Engineer: The binder covers a surface of helices and loops on a bacterial antibiotic biosynthesis monooxygenase, where aromatic and charged side chains lie together.

The target sequence is: MILRAWTGRIRTADEAEYAAYIEATGGREYLATPGCLGWQMIFRDLGDGTSEVSTLSWWTGMDAIHGFAGPEPERAVYYPEDDRFLLDRPPQVRHHRVVAGALPTGG

The starting antibody Fv is: VH: QVQLVQSGAEVKKPGASVKVSCKASGYTFGPSYIHWVRQAPGQGLEWMGRILYVLGWTKYAPRLQDRVTMTRDTSTSTVYMELSSLRSEDTAVYYCARFPIRPHQKDYWGQGTTVTVSS VL: DVVMTQSPLSLPVTLGQPASISCKSSQSLLDRDGYTKLNWFQQRPGQSPRRLIYKVSKRDSGVPDRFSGSGSGTDFTLKISRVEAEDVGVYYCMQSTYDPYTFGQGTRLEIK

Co-folded model of the target and the binder:
Amino acid sequence: MILRAWTGRIRTADEAEYAAYIEATGGREYLATPGCLGWQMIFRDLGDGTSEVSTLSWWTGMDAIHGFAGPEPERAVYYPEDDRFLLDRPPQVRHHRVVAGALPTGG
Amino acid sequence: QVQLVQSGAEVKKPGASVKVSCKASGYTFGPSYIHWVRQAPGQGLEWMGRILYVLGWTKYAPRLQDRVTMTRDTSTSTVYMELSSLRSEDTAVYYCARFPIRPHQKDYWGQGTTVTVSS
Amino acid sequence: DVVMTQSPLSLPVTLGQPASISCKSSQSLLDRDGYTKLNWFQQRPGQSPRRLIYKVSKRDSGVPDRFSGSGSGTDFTLKISRVEAEDVGVYYCMQSTYDPYTFGQGTRLEIK
Repeated sequence: MILRAWTGRIRTADEAEYAAYIEATGGREYLATPGCLGWQMIFRDLGDGTSEVSTLSWWTGMDAIHGFAGPEPERAVYYPEDDRFLLDRPPQVRHHRVVAGALPTGG
Repeated sequence: QVQLVQSGAEVKKPGASVKVSCKASGYTFGPSYIHWVRQAPGQGLEWMGRILYVLGWTKYAPRLQDRVTMTRDTSTSTVYMELSSLRSEDTAVYYCARFPIRPHQKDYWGQGTTVTVSS
Repeated sequence: DVVMTQSPLSLPVTLGQPASISCKSSQSLLDRDGYTKLNWFQQRPGQSPRRLIYKVSKRDSGVPDRFSGSGSGTDFTLKISRVEAEDVGVYYCMQSTYDPYTFGQGTRLEIK
């Protein structure tokens, strides 16, 4: 199992609109891609009027990630409206081998 | 099979409006941007704008922004392009298209809708 | 608006011979992320367009390897290594780095 992690920075005031945008674009693509096991979007308020945003997605393996991201999986794929929101973009998307853990429960 | 099926040909007088539909068949539009591109007789292609299907966000070519409106109806998997204050130079074939975002996706185009503006 | 200028506008080619189409943009198409969003489309007679090439040189799925794209900055080229009868049509470059998206004038490829 592989965790794919992307991290960017947006204006804190845009969190709700950006979340809706990502759910409508990248979020739907994750759910439509064979081998994607789930995904989450997380925010951290940086205290300067900006927020760190990450998308985290879990995959059966790198073959599934190639089906999503193509032959250069460490390069992010951006949608046309990303420029409205992103103050920073990462140089690379990181992939992590998941070796231990338990999923959070709703409790 | 993904297909984009457009409404039929239209003949309009100058000053009227036209509304062209584009319906997804065999697949939902999903996370797609739907673009509109027109082609005057014997001429090249002109990008008119795009709509983000799920949220309805639009971006129009500045040259057309005062006359073009794009909308969608998620219950029928349909997008619409309306062009108002028609002129003879708006005579063209109007295409809807889904341009891919992911490397393994391909573009899909509607069959085109001929709009003729004549007095 | 970014102006895209194609040459030649008419390209008669002998079957089996190479063809080359030039596209120039009025400004660099390199974006902030290091991507150059230059695309090539083919429109066969009586058909809707289809994309052949994206990001300068990446072929879409199902596009024959006789088609190749190259270039950088403001100068781009589409090449067909061996023209076949099915390649007849009009070819357009299009930039999608900046809004509004803009096309070149088109190059009509014909078999002579």

Analyst: Every structure here, and every gain, loss or tie, is computed rather than measured. H: and L: mark the binder's heavy and light chains, each numbered sequentially, and residues without a prefix are the target's.

Engineer: H:Leu55 rests against Tyr21 and Ala24. Does isoleucine in place of H:Leu55 improve binding over the starting design?

Analyst: No, predicted binding is on a par, so the start remains the current lead. Isoleucine meets the same residues, which suggests that either hydrophobic shape suits this helix.

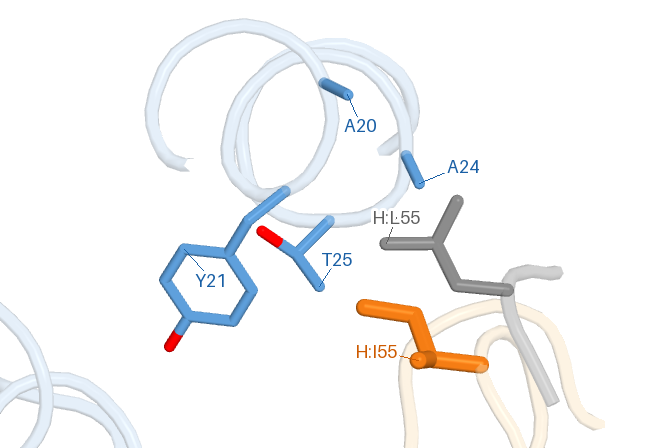
Isoleucine in place of H:Leu55 near Tyr21 and Ala24, with the old side chain gray, the new one orange and target residues blue. Throughout, dashed lines are the polar contacts of just the one model drawn; some don't hold up in repeat predictions, and the text doesn't count them.

Engineer: H:Arg102 forms a salt bridge with Glu29 and touches Phe68, while H:Pro103 lies on Ala69 and Gly70. Is asparagine in place of H:Arg102, with leucine in place of H:Pro103, an improvement?

Analyst: No, it's a large predicted step backward, and no reliable bound structure emerges. Losing the charge pair or proline's rigidity could unsettle this loop, CDR-H3, but their effects can't be separated.

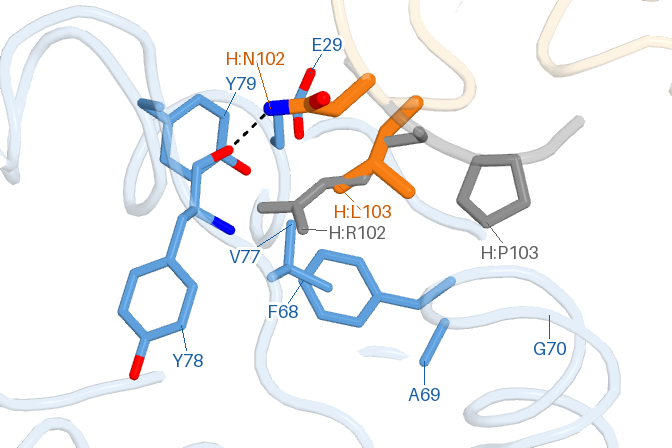
Asparagine in place of H:Arg102 and leucine in place of H:Pro103, near Glu29, Phe68, Ala69 and Gly70.

Engineer: H:Tyr33 lies along Tyr79, Pro80 and Glu81, hydrogen bonding to the last. Could threonine in place of H:Tyr33 cost some grip?

Analyst: Yes, the modelled grip loosens. Threonine only grazes Glu81. It keeps a hydroxyl, but is probably too short to deliver it or to cover the loop as the ring does.

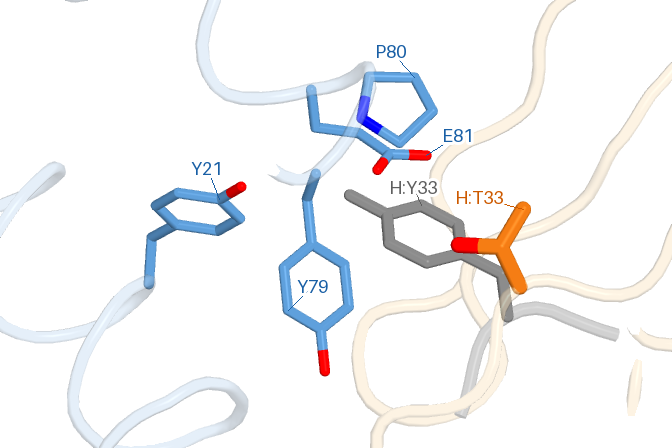
Threonine in place of H:Tyr33, near Tyr79, Pro80 and Glu81.

Engineer: L:Arg32 makes a salt bridge with Asp83 but also sits against the like-charged Arg89. Would I regret ordering proline in place of L:Arg32?

Analyst: Probably, as predicted binding gets worse. Proline just brushes Arg89, and L:Tyr35 loses its hydrogen bond to the Ala76 backbone. Losing the salt bridge and constraining the loop may outweigh any relief from repulsion.

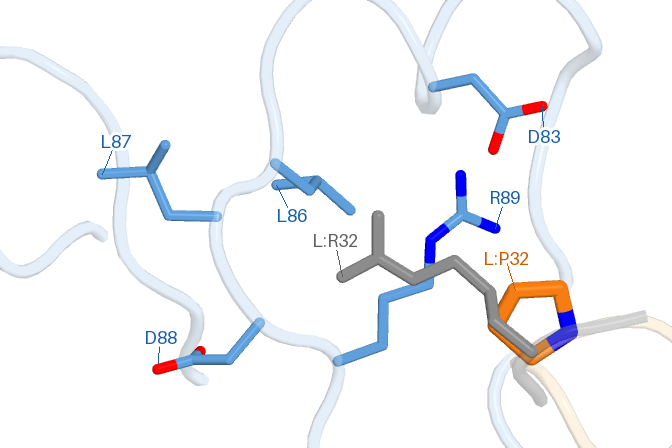
Proline in place of L:Arg32, near Asp83 and Arg89.

Engineer: H:Arg50 touches Pro80 and forms a salt bridge with Glu81. Is the design with tyrosine in place of H:Arg50 predicted to be the better binder?

Analyst: No, it's predicted to be comparable, so arginine stays. Tyrosine still reaches Pro80 and hydrogen bonds to Glu81, so a long, neutral donor can apparently stand in for the charge.

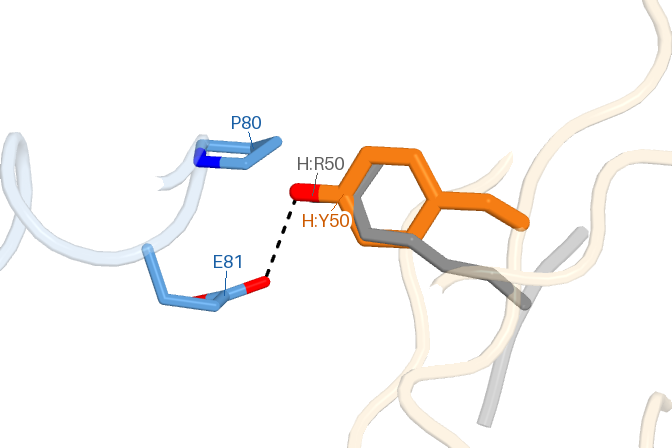
Tyrosine in place of H:Arg50, beside Pro80 and Glu81.

Engineer: Back to H:Arg102, on Glu29 and Phe68, and H:Pro103, on Ala69 and Gly70. Is binding better with serine in place of H:Arg102 and isoleucine in place of H:Pro103, or not?

Analyst: It's not. It's predicted to be far worse, with no dependable placement on the target. Serine cannot form the salt bridge and isoleucine lacks proline's backbone restraint, so either or both may be responsible.

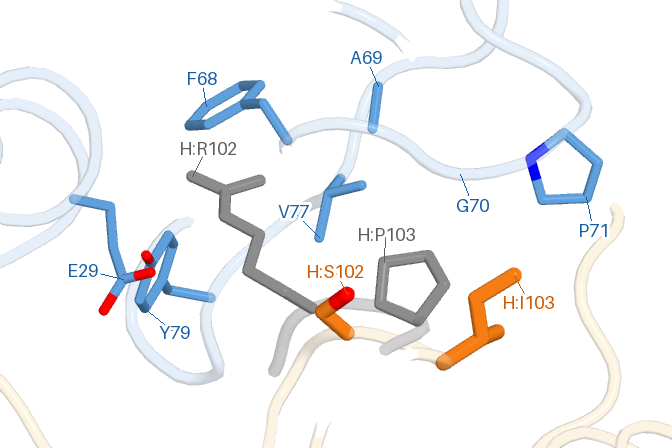
Serine in place of H:Arg102 and isoleucine in place of H:Pro103, overlaid on the earlier design's pose near Glu29, Phe68, Ala69 and Gly70.

Engineer: H:Trp57 spans Glu17, Tyr21, Glu81 and Phe85, and H:Pro103 meets Ala69 and Gly70. Does glutamate in place of H:Trp57, with histidine in place of H:Pro103, improve on the current lead?

Analyst: No, predicted binding declines sharply, and the complex is too uncertain to read contacts from. Trading a broad ring for a negative charge near the target's glutamates is plausibly costly, though the histidine may contribute.

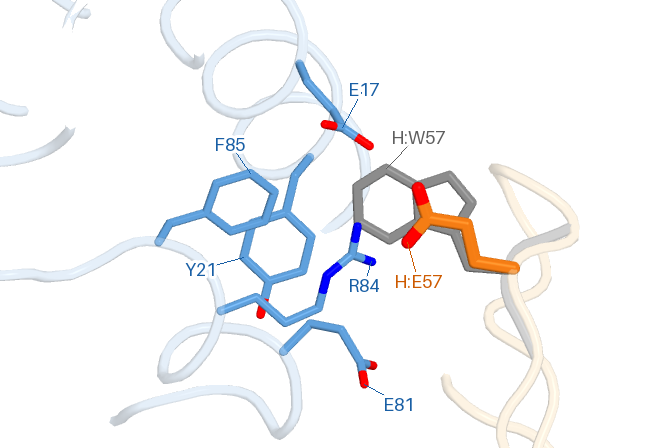
Glutamate in place of H:Trp57, overlaid on the earlier design's pose near Glu17, Tyr21, Glu81 and Phe85.

Engineer: H:His104 touches Gly67 and hydrogen bonds to the His66 backbone. L:Asp33 contacts Tyr78 and forms a salt bridge with Arg89. Is phenylalanine in place of H:His104, with tyrosine in place of L:Asp33, an improvement?

Analyst: Yes, a predicted improvement, and this design becomes the current lead. H:Phe104 keeps only the Gly67 contact. L:Tyr33 fits against Tyr78, Asp83 and Leu86, hydrogen bonding to Asp83 and, through its backbone, to Arg75. That broader fit may repay the lost salt bridge, but neither mutation can be credited alone.

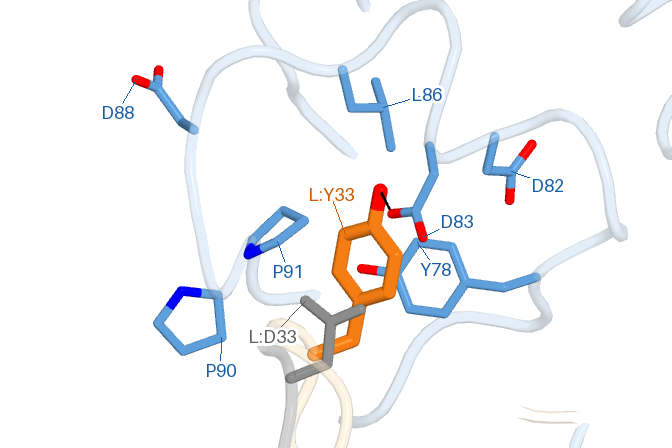
Tyrosine in place of L:Asp33, near Tyr78, Asp83 and Leu86.

Engineer: In this lead, H:Leu55 still rests on Tyr21 and Ala24. Could isoleucine in place of H:Leu55 cost some grip here?

Analyst: No, the computed grip stays about as before, and leucine is kept. Isoleucine only skims Ala20, Tyr21 and Ala24, so a snug fit here seems to matter little.

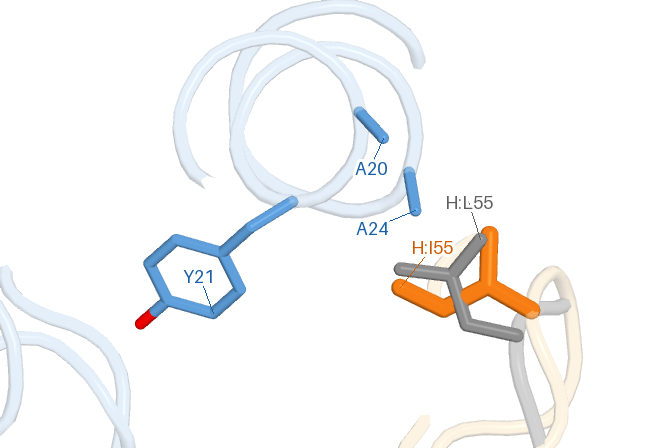
Isoleucine in place of H:Leu55, beside Ala20, Tyr21 and Ala24.

Engineer: H:Trp57 covers Glu17, Tyr21, Glu81 and Phe85, and H:Phe104 touches Gly67. Would I regret ordering phenylalanine in place of H:Trp57 with alanine in place of H:Phe104?

Analyst: Probably, since expected binding gets much worse, and no trustworthy arrangement of the complex appears. Both mutations shrink a side chain, so lost packing is a reasonable guess, with each one's share unknown.

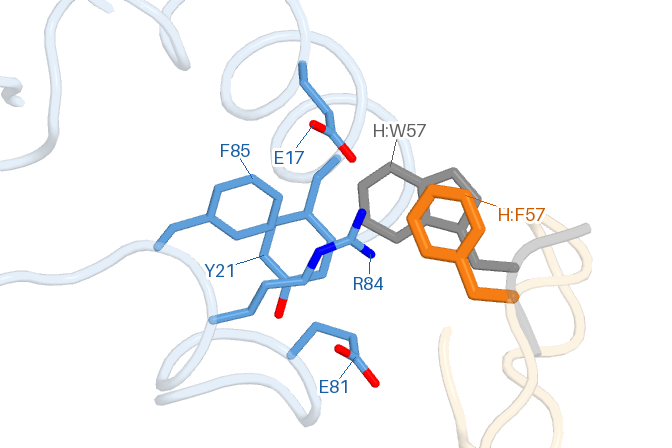
Phenylalanine in place of H:Trp57, near Glu17, Tyr21, Glu81 and Phe85.

Engineer: Take asparagine in place of H:Trp57 alone, over that same patch. Is it predicted to be the better binder?

Analyst: No, it's predicted to be worse. Asparagine touches Glu81 and hydrogen bonds to it, but gives up Glu17, Tyr21 and Phe85. A small polar group apparently cannot replace a broad face against the target's aromatic rings.

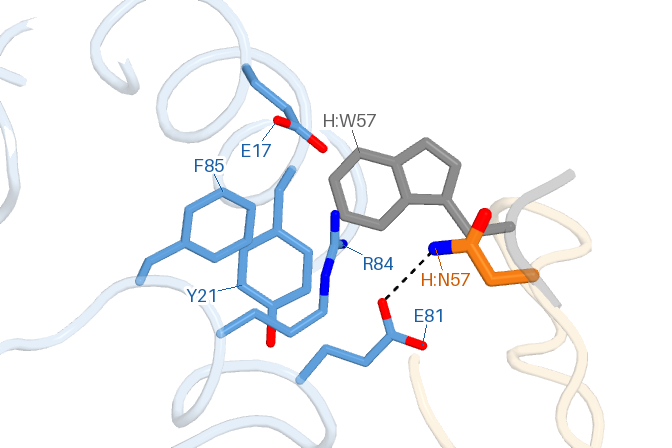
Asparagine in place of H:Trp57, near Glu17, Tyr21, Glu81 and Phe85.

Engineer: H:Arg50 still contacts Pro80 and pairs with Glu81. Is binding better with serine in place of H:Arg50, or not?

Analyst: No, it's computed to be worse. Serine makes no lasting contact with the target. Since tyrosine is tolerated here, reaching Pro80 and Glu81 probably matters more than carrying a positive charge.

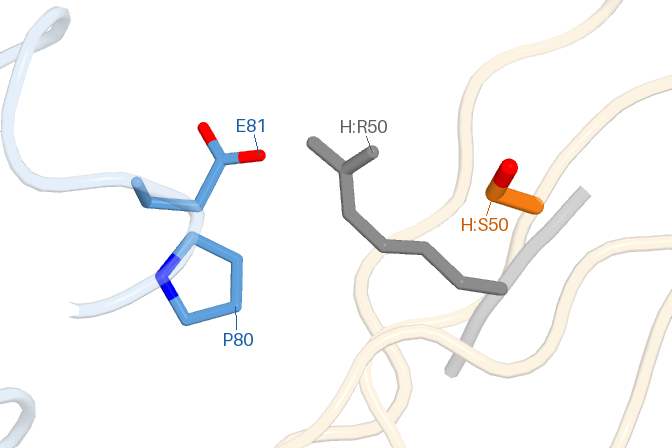
Serine in place of H:Arg50, with Pro80 and Glu81.

Engineer: H:Leu52 sits against Tyr21 and Thr25. Does phenylalanine in place of H:Leu52 improve binding over the current lead?

Analyst: No, predicted binding declines steeply. There is no credible bound structure to explain why, but the larger, rigid ring may not fit where leucine meets the helix.

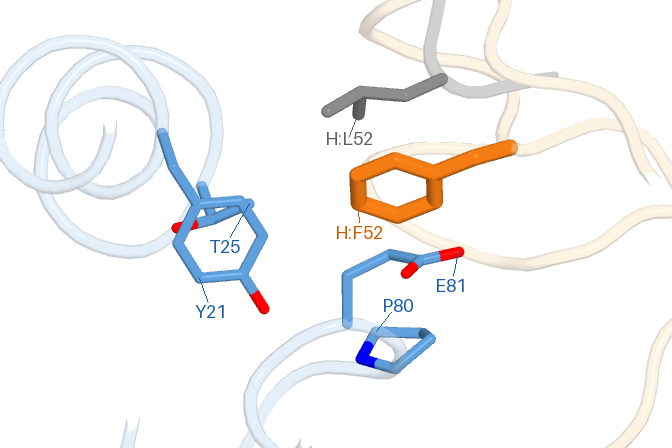
Phenylalanine in place of H:Leu52, near Tyr21, Thr25, Pro80 and Glu81.

Engineer: H:Val54 touches Ala24 and Arg28. Is aspartate in place of H:Val54 an improvement?

Analyst: Yes, a modelled improvement, and the mutation joins the current lead. Aspartate keeps those contacts and adds a salt bridge with Arg28, which also gains a hydrogen bond with the H:Phe29 backbone. Offering that arginine an opposite charge is the likely benefit.

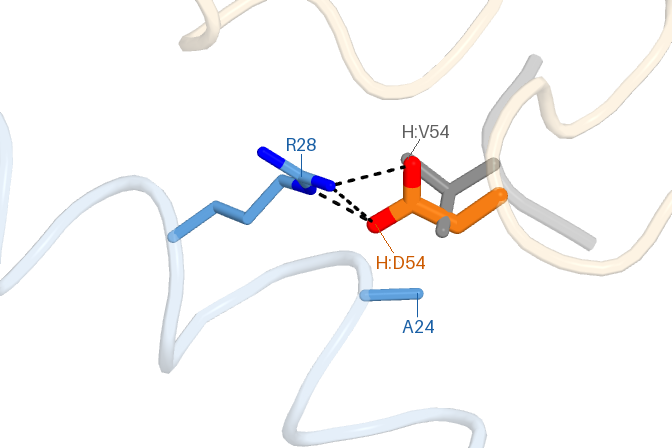
Aspartate in place of H:Val54, beside Ala24 and Arg28.

Engineer: H:Ser32 touches Thr25 and hydrogen bonds to the Ala24 backbone. Could methionine in place of H:Ser32 cost some grip?

Analyst: No, the predicted grip tightens, making this the current lead. Methionine gives up the hydrogen bond but reaches across Thr25, Glu29 and Tyr79. Nearby, H:Phe29 trades its backbone hydrogen bond for packing against Arg28 and Leu31. The long, flexible methionine probably fills space between the target's helix and loop.

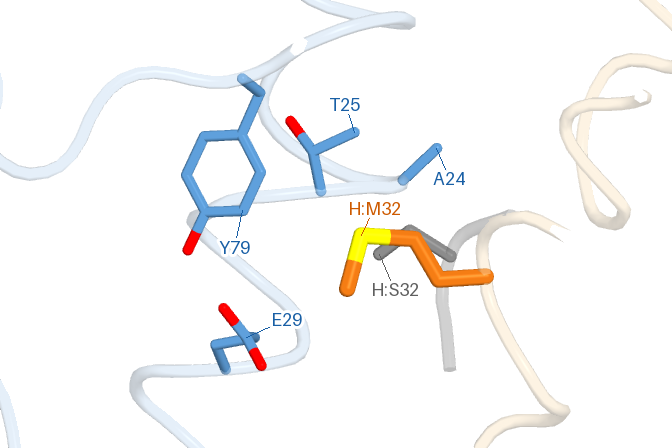
Methionine in place of H:Ser32, near Ala24, Thr25, Glu29 and Tyr79.

Engineer: Which design comes out best overall?

Analyst: The one combining methionine in place of H:Ser32, aspartate in place of H:Val54, phenylalanine in place of H:His104 and tyrosine in place of L:Asp33. It is predicted to bind far better than the start, with a confidently modelled interface.

Its sequence is: VH: QVQLVQSGAEVKKPGASVKVSCKASGYTFGPMYIHWVRQAPGQGLEWMGRILYDLGWTKYAPRLQDRVTMTRDTSTSTVYMELSSLRSEDTAVYYCARFPIRPFQKDYWGQGTTVTVSS VL: DVVMTQSPLSLPVTLGQPASISCKSSQSLLDRYGYTKLNWFQQRPGQSPRRLIYKVSKRDSGVPDRFSGSGSGTDFTLKISRVEAEDVGVYYCMQSTYDPYTFGQGTRLEIK

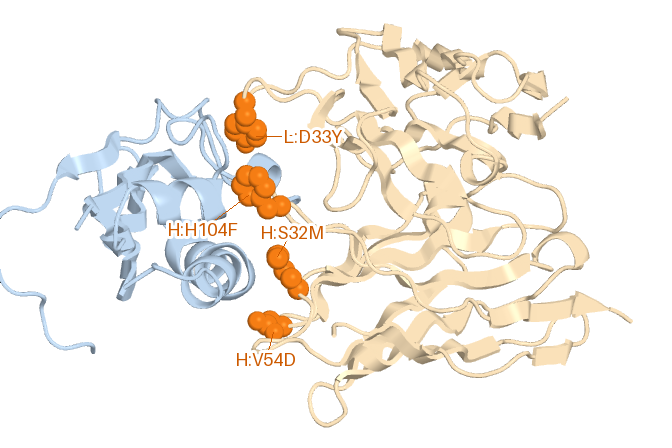
The whole final complex, with the target pale blue, the binder pale orange and side chains that differ from the start as orange spheres.

Engineer: What does this target want from a binder?

Analyst: Along the helix from Glu17 to Glu29, the predictions favor a broad aromatic like H:Trp57 over Tyr21 and neighboring Phe85, an aliphatic the size of H:Leu52, an acid like H:Asp54 facing Arg28, and a long hydrophobic side chain like H:Met32 reaching Tyr79. Leucine and isoleucine serve about equally at H:55.

Around Pro80 and Glu81, they favor hydrogen-bond donors with reach: tyrosine at H:33, and arginine or tyrosine at H:50. They also favor L:Arg32 opposite Asp83. The support for H:Arg102 with H:Pro103, and for H:Phe104 with L:Tyr33, applies to each as a pair.

They weigh against small polar residues at H:33, H:50 and H:57, phenylalanine at H:52, proline at L:32, and replacing the arginine and proline at H:102 and H:103 together.